The starting design is a 76-residue minibinder, modelled against the target Phage tail fibre protein N-terminal domain-containing protein.

The target sequence is: MSVEKNKNVIITKKAREKLVKARAGAIQLPKIAGMAFGNGGVEADGTVKPPIDTQNGLTNELFRKEVDGYSFPADTTCRYECTLAENELVGEEISEIGLYDEEGDIVCIKTFMRKGKDDDVEQTYTLDDIF

The starting binder sequence is: MSPEDYNNFNMYFTIRRRRKRRGGGRREIIIRFFFSSPGEYKVVLQEGDKPPVRFSFKNEEDFEEFVELLERALRA

The predicted pose of the binder on its target:
């Protein structure tokens, strides 16, 4: 099943470079380590900003956290989950997210409308990396 | 393949609200939001073991308005 194209999602240039080098055998592909969260995914008026295709990081990264785990819901799909605890990012308006690898580099970015983080909620972000 | 063709990333987002009740108990409400496809927005509301209640929206504005109202109501 093909995935519909979304203008608010990119694979970073850095990630694409690592993929081609790893396939050639020049490097070992770094594992996904976690998720990064930011508040730079929207304009001042709340309009969602598409990531620039040469972008290698979030616009305004606030926080990073290792994934809770991963799974393979389909043959060429890897699902990552990361839970922000009740005391994490309290008072922030999250509007951008990315996966980062064990070298610390952002590999993909998605922007979205602001989501507030309250001190009495857990927020679990699930990201499917689909090939 | 061009860089613009790398749109192979889906996200969905779950809020687990653990509300402190009068008398020290906790009410657990799970709200799941889906942003997988443009023009498709869903909310699934789950309270404990009760059957889930499902809502669908065709545009982001109506979806966000509903989410804000729902979260405000659950906060009270």

The binder's first strand runs antiparallel to target residues 120 to 130, joined by backbone hydrogen bonds. Binder Phe9, Met11, Phe13 and Ile15 rest on a largely hydrophobic surface that includes target Val9, Leu127, Phe112, Tyr125 and Val121, while binder Arg16 and Arg17 pair with acidic target residues. The second strand and the helix add contacts around target Lys110, Met113 and Lys115. All structures and binding effects here are model predictions, and experiments might show otherwise.

The first trial mutates binder asparagine 8 to arginine and phenylalanine 9 to isoleucine, and is predicted to be neutral. Arg8 keeps the backbone bond to target Ile130 and adds packing there. Ile9 exchanges target Lys110 and Leu127 for Ile11 and Asp129, apparently an even trade. The start remains the working design, on which each trial builds until another ranks better.

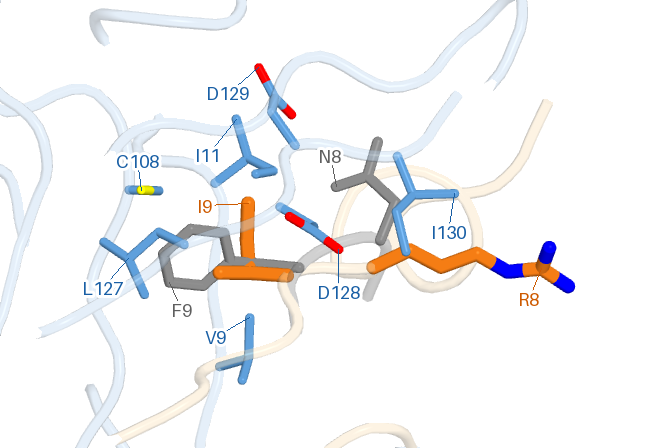
Asparagine 8 to arginine and phenylalanine 9 to isoleucine near target Val9, Cys108 and Ile130, with old side chains gray, new ones orange and target residues blue. Throughout, dashed lines are the polar contacts of just the one model drawn; a bond that most other predictions lack is treated as absent in the text.

Changing asparagine 7 to histidine and phenylalanine 35 to tryptophan leaves the ranking about the same. In the binder's N-terminal loop, Asn7 only grazes target Val9, whereas His7 meets target Ile11 and Phe131 and hydrogen bonds to Asp129. On the second strand, Trp35 adds target Lys115 to the existing Lys110 contact. Binder Phe9 loses target Lys110 and Leu127, which may offset these gains.

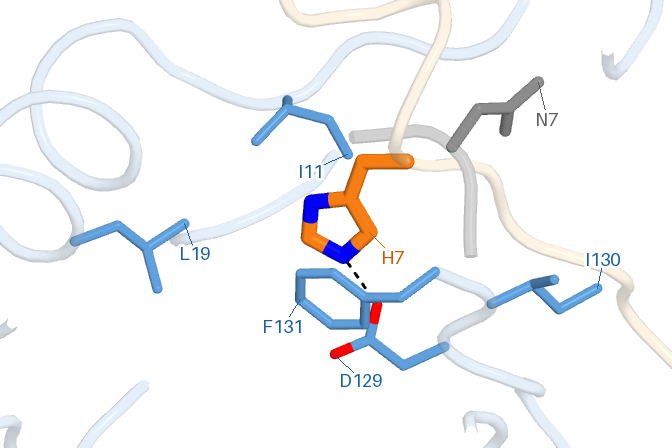
Asparagine 7 to histidine near target Ile11, Asp129 and Phe131, with the old binder overlaid on the new pose.

With isoleucine 15 to aspartate and arginine 16 to phenylalanine, the design ranks worse. No reliable pose emerges, so the new contacts are unknown. Plausibly, a charge is a poor substitute for Ile15 against hydrophobic target Val121, and phenylalanine cannot retain the salt bridge to target Glu122.

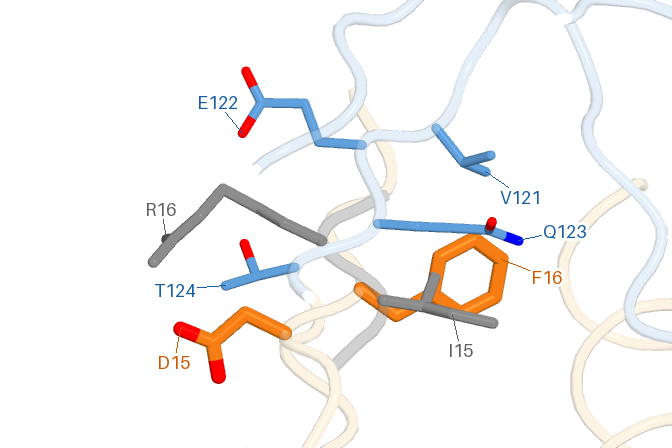
Isoleucine 15 to aspartate and arginine 16 to phenylalanine beside target Val121 and Glu122.

Proline 3 to tyrosine, combined with tyrosine 12 to tryptophan, is predicted to be neutral. Binder Pro3 has no lasting contact to lose, while Tyr12 lies against target Arg79 and Thr126. The mutant's pose is too uncertain to show how the larger ring fits.

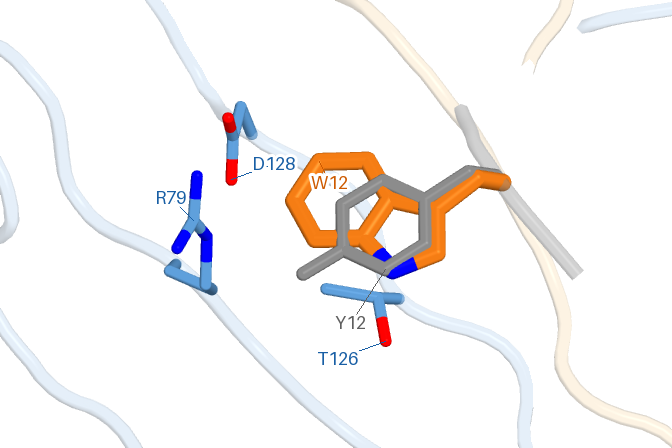
Tyrosine 12 to tryptophan near target Arg79, Thr126 and Asp128.

The next trial takes phenylalanine 9 to leucine and arginine 16 to lysine, with no appreciable change in predicted binding. Leu9 preserves the hydrophobic contacts with target Val9, Cys108 and Leu127. Lys16 keeps the backbone bond to target Glu122 but drops the salt bridge, suggesting that this charge pair contributes little.

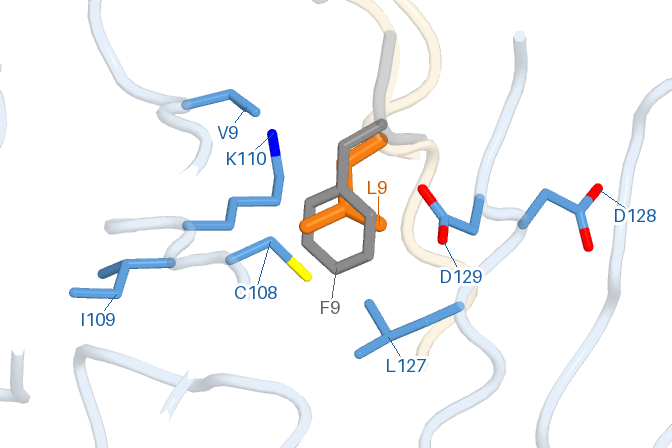
Phenylalanine 9 to leucine among target Val9, Cys108 and Leu127.

Pairing proline 3 to alanine with phenylalanine 9 to isoleucine also leaves the ranking level. The binder is not placed with confidence, so contacts offer no explanation, but the result agrees with the earlier tolerance of aliphatic residues at position 9.

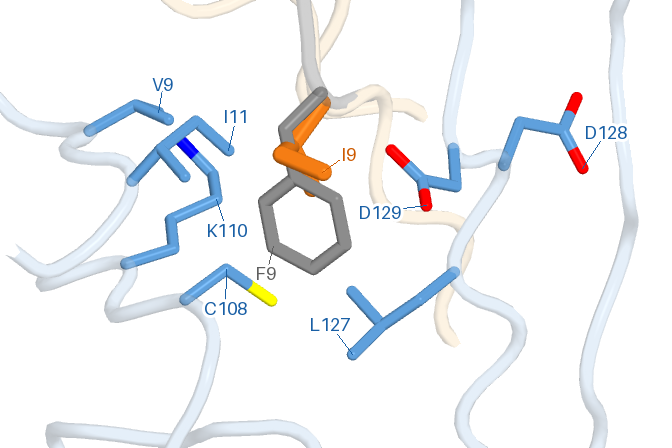
Phenylalanine 9 to isoleucine near target Val9, Ile11 and Cys108.

Mutating tyrosine 6 to arginine and arginine 16 to tyrosine is predicted neither to stabilize nor to destabilize the complex. Where Tyr6 only brushes target Ile11, Arg6 forms a salt bridge with target Asp129 and lies against Phe131. Tyr16 replaces the salt bridge to target Glu122 with packing and retains the backbone bond, so gains and losses may cancel.

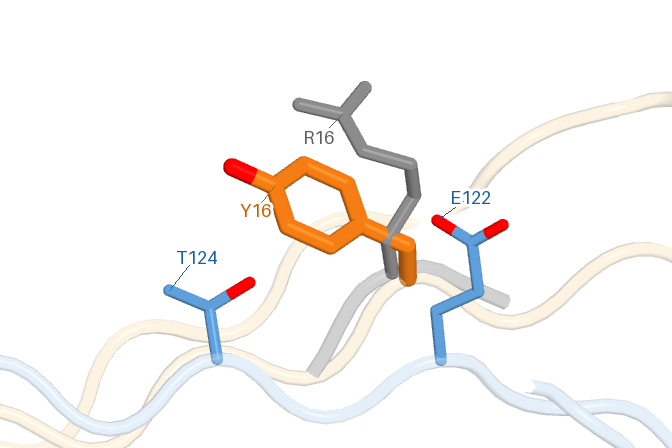
Arginine 16 to tyrosine beside target Glu122 and Thr124.

Glutamate 4 to asparagine with asparagine 7 to phenylalanine ranks about level with the working design. Asn4 removes a negative charge that sits near target Asp53, and Phe7 reaches target Ile11, Leu19 and Phe131. Both changes look chemically favorable, and the contacts do not explain why they bring no gain.

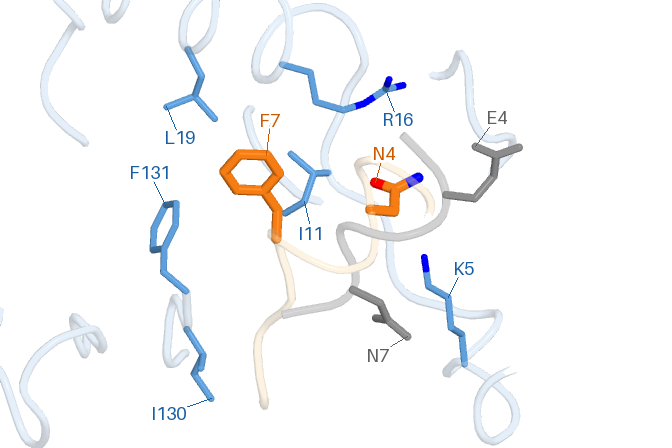
Glutamate 4 to asparagine and asparagine 7 to phenylalanine near target Ile11, Leu19 and Phe131, with the old binder overlaid on the new pose.

Phenylalanine 13 to proline and isoleucine 15 to valine are together predicted to be deleterious. The original residues cover target Lys115, Tyr125 and Val121, and the mutant has no dependable pose. Proline lacks an amide hydrogen and fits poorly within strands, so it may disrupt the pairing, although the shorter valine could also contribute.

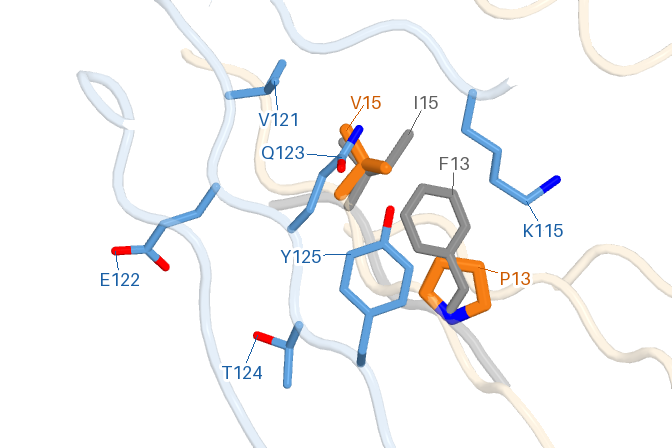
Phenylalanine 13 to proline and isoleucine 15 to valine near target Lys115, Val121 and Tyr125.

When phenylalanine 13 to leucine is combined with leucine 70 to valine, the modelled interface improves. Leu13 retains target Lys115 and Tyr125 and adds Gln123, perhaps because a flexible aliphatic chain fits here more easily than a ring. The salt bridge from binder Arg16 disappears. Helix position 70 makes no persistent target contact, but an indirect effect cannot be excluded. Both mutations enter the working design.

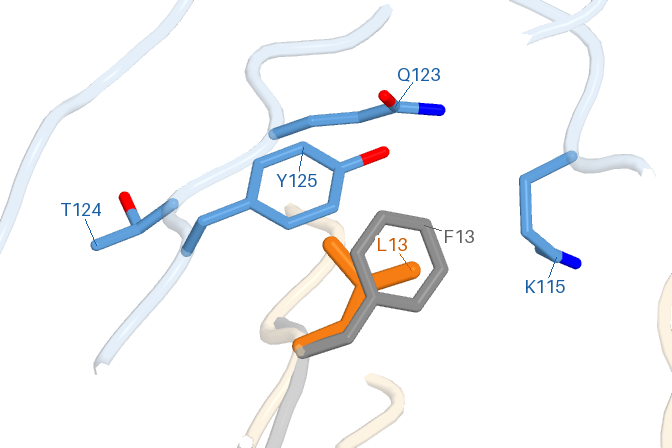
Phenylalanine 13 to leucine among target Lys115, Gln123 and Tyr125.

On this background, asparagine 7 to histidine and phenylalanine 35 to tryptophan are again predicted to be neutral. His7 recovers its contacts with target Ile11, Asp129 and Phe131, while position 35 moves from target Phe112 to Lys110 and Met113. Additional contacts evidently do not guarantee a better ranking.

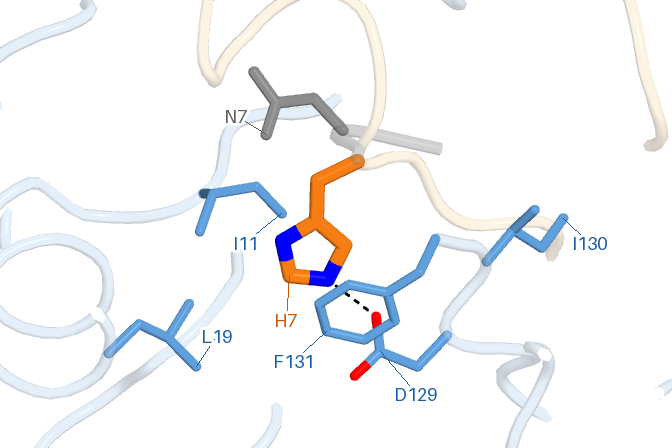
Asparagine 7 to histidine beside target Ile11, Asp129 and Phe131.

Asparagine 7 to tyrosine with phenylalanine 9 to isoleucine is predicted to improve binding. Unlike the unengaged Asn7, Tyr7 spreads across target Val9, Ile10, Ile11, Cys108, Ile130 and Phe131 and hydrogen bonds to Asp129. Ile9 gives up target Ile11 and Asp129, takes up Lys110 and Leu127, and gains a backbone-mediated hydrogen bond with Lys110. Since earlier Ile9 variants are neutral, tyrosine is the likelier driver, though the smaller neighbor may make room for it. Both are carried forward.

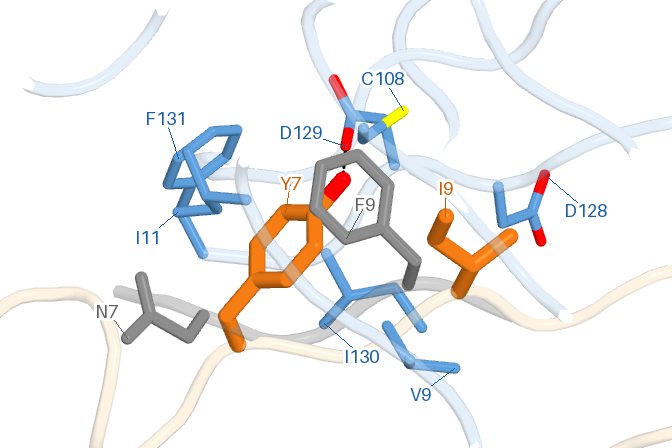
Asparagine 7 to tyrosine and phenylalanine 9 to isoleucine near target Val9, Cys108, Asp129 and Phe131.

Reverting isoleucine 9 to phenylalanine while changing asparagine 10 to aspartate is predicted to destabilize the complex. Phe9 packs against the same residues but loses the hydrogen bond with target Lys110, and binder Tyr7 lets go of target Ile130. Asp10 keeps its backbone bond to target Asp128 but brings a like charge alongside it. Either crowding or repulsion could be responsible.

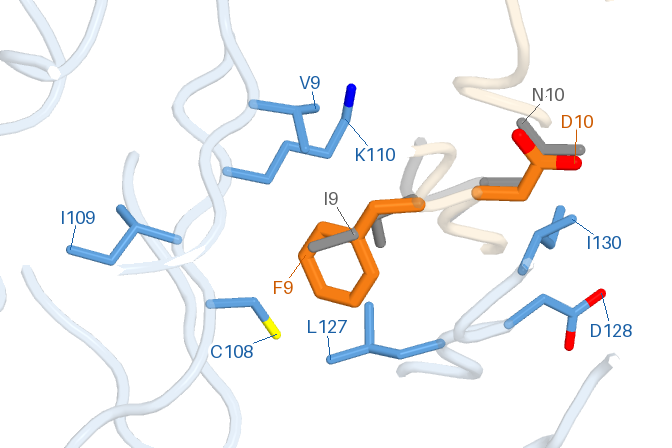
Isoleucine 9 to phenylalanine and asparagine 10 to aspartate near target Lys110, Asp128 and Ile130.

Asparagine 10 to leucine with glutamate 64 to valine ranks worse. Leu10 still meets target Asp128 and Ile130, and Val64 still touches target Met113, although binder Pro38 loses target Asn6. These contacts explain little; valine's low helix propensity is one possible cost.

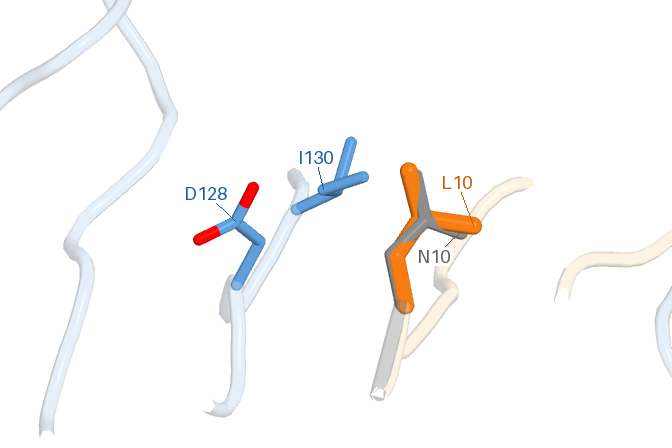
Asparagine 10 to leucine beside target Asp128 and Ile130.

The modelled interface deteriorates with tyrosine 7 to histidine and threonine 14 to isoleucine. His7 keeps the hydrogen bond to target Asp129 but no longer covers Val9, Ile10, Cys108 or Ile130, and binder Ile9 loses target Lys110. Ile14 preserves the backbone bond to target Thr124, which points to the smaller ring at position 7 as the more probable cause.

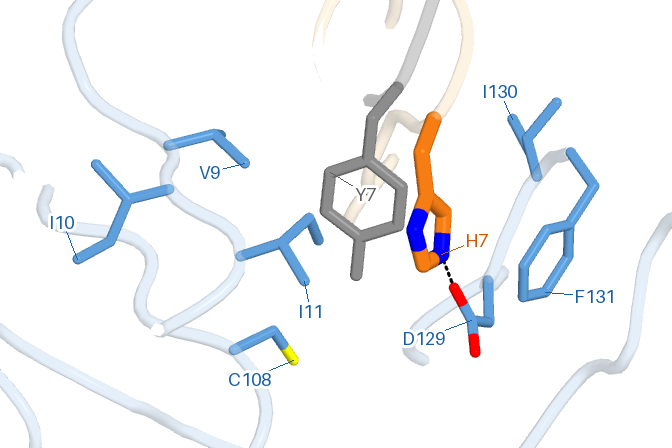
Tyrosine 7 to histidine near target Val9, Ile11, Asp129 and Phe131.

Glutamate 4 to serine and glycine 48 to aspartate have little net effect on predicted binding. In the working design, binder Glu4 forms a salt bridge with target Arg16. Ser4 instead touches target Ile10 and hydrogen bonds to the backbone of Ile11, apparently a comparable arrangement. Loop position 48 stays clear of the target.

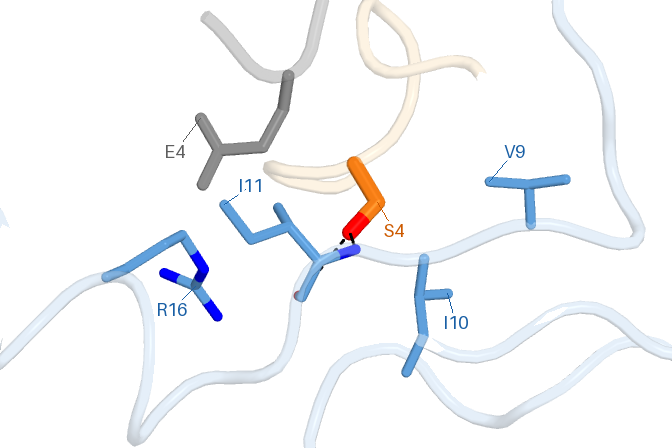
Glutamate 4 to serine near target Ile10, Ile11 and Arg16.

Isoleucine 15 to valine together with phenylalanine 35 to methionine is predicted to impair binding. Val15 still rests on target Val121. Phe35, however, packs against target Phe112 and Met113 and has a backbone-mediated hydrogen bond with Lys110, whereas Met35 hardly reaches this patch. Losing the ring is a plausible cause, though Val15 has now appeared in two unfavorable pairs.

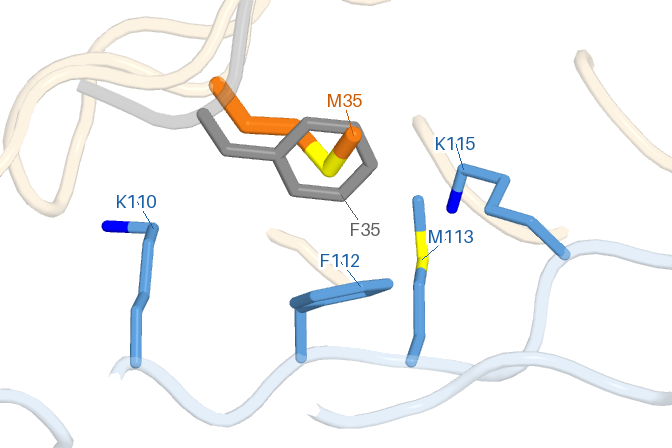
Phenylalanine 35 to methionine near target Lys110, Phe112 and Met113.

A further trial mutates leucine 13 to arginine and glutamate 64 to alanine, and is predicted to be deleterious. Arg13 loses target Gln123 and puts a positive charge beside target Lys115, from which binder Phe33 also withdraws. Ala64 maintains contact with target Met113. Repulsion is the more visible explanation, but the two effects are not separated.

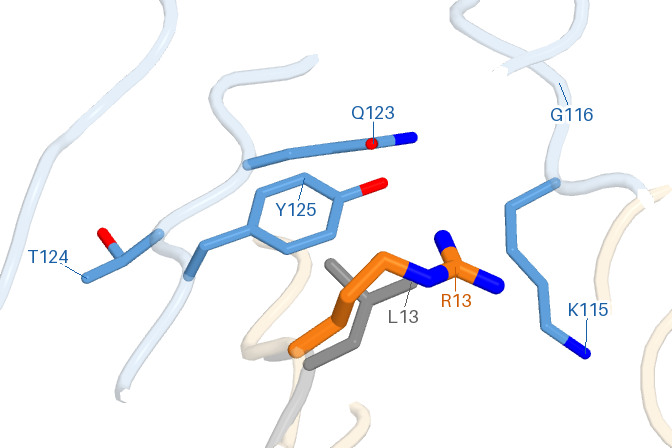
Leucine 13 to arginine among target Lys115, Gln123 and Tyr125.

Phenylalanine 33 to leucine with phenylalanine 35 to tryptophan is predicted to be beneficial. Leu33 keeps the contact with target Lys115, while Trp35 spans target Lys110, Phe112 and Met113, replacing the Lys110 hydrogen bond with packing. Because Trp35 gives no gain in earlier pairings, it may need the space freed by its smaller strand neighbor, or the other accumulated changes. Both mutations are retained.

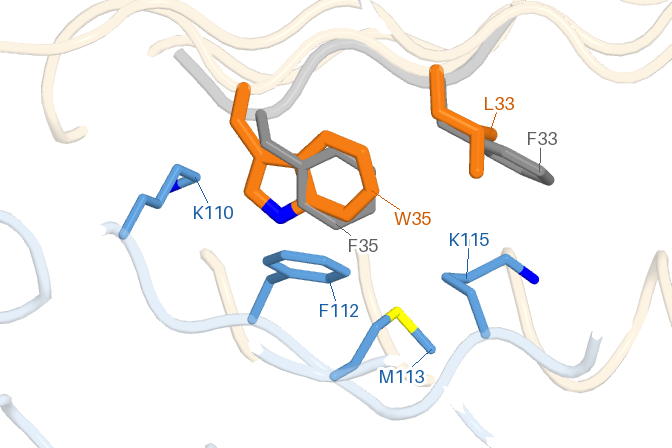
Phenylalanine 33 to leucine and phenylalanine 35 to tryptophan against target Lys110, Phe112, Met113 and Lys115.

This design is the best overall, ranking far better than the start with a confidently predicted interface. It carries Tyr7, Ile9, Leu13, Leu33, Trp35 and Val70.

Its sequence is: MSPEDYYNINMYLTIRRRRKRRGGGRREIIIRLFWSSPGEYKVVLQEGDKPPVRFSFKNEEDFEEFVELVERALRA

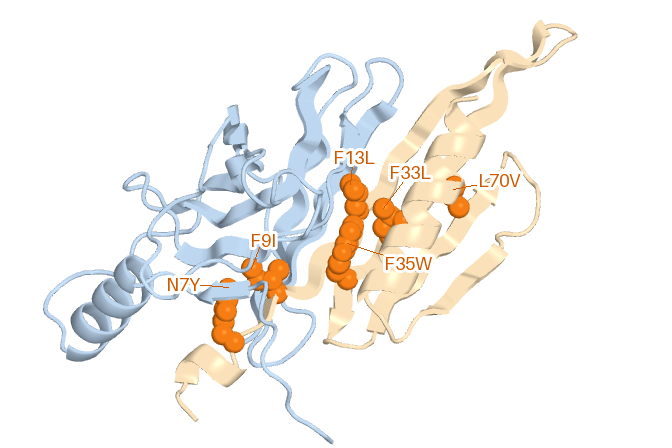
The final complex, with the target pale blue, the binder pale orange and side chains that differ from the start as orange spheres.

For this target, the predictions favor a binder strand that pairs with target residues 122 to 130 and presents hydrophobic side chains at positions 9, 11, 13 and 15, with isoleucine suiting 9 and 15 and leucine suiting 13. Tyrosine at position 7 both covers the patch around target Val9 and Phe131 and hydrogen bonds to Asp129. A large aromatic at 35, beside leucine at 33, suits target Lys110, Phe112 and Met113. In each favored pair at 7 and 9 or 33 and 35, a large ring has an aliphatic neighbor. Binder Arg17 and Arg75 complement target Asp118, and Glu71 complements Lys115, though none is tested by mutation; positions 4 and 16 appear more tolerant.

The predictions argue against proline in the pairing strand, a positive charge at 13, a negative charge at 10 or 15, and less extensive side chains at 7, 15 or 35. Replacing Asn10 or Glu64 also accompanies worse rankings. Since every trial changes two residues, these preferences for individual positions remain inferences.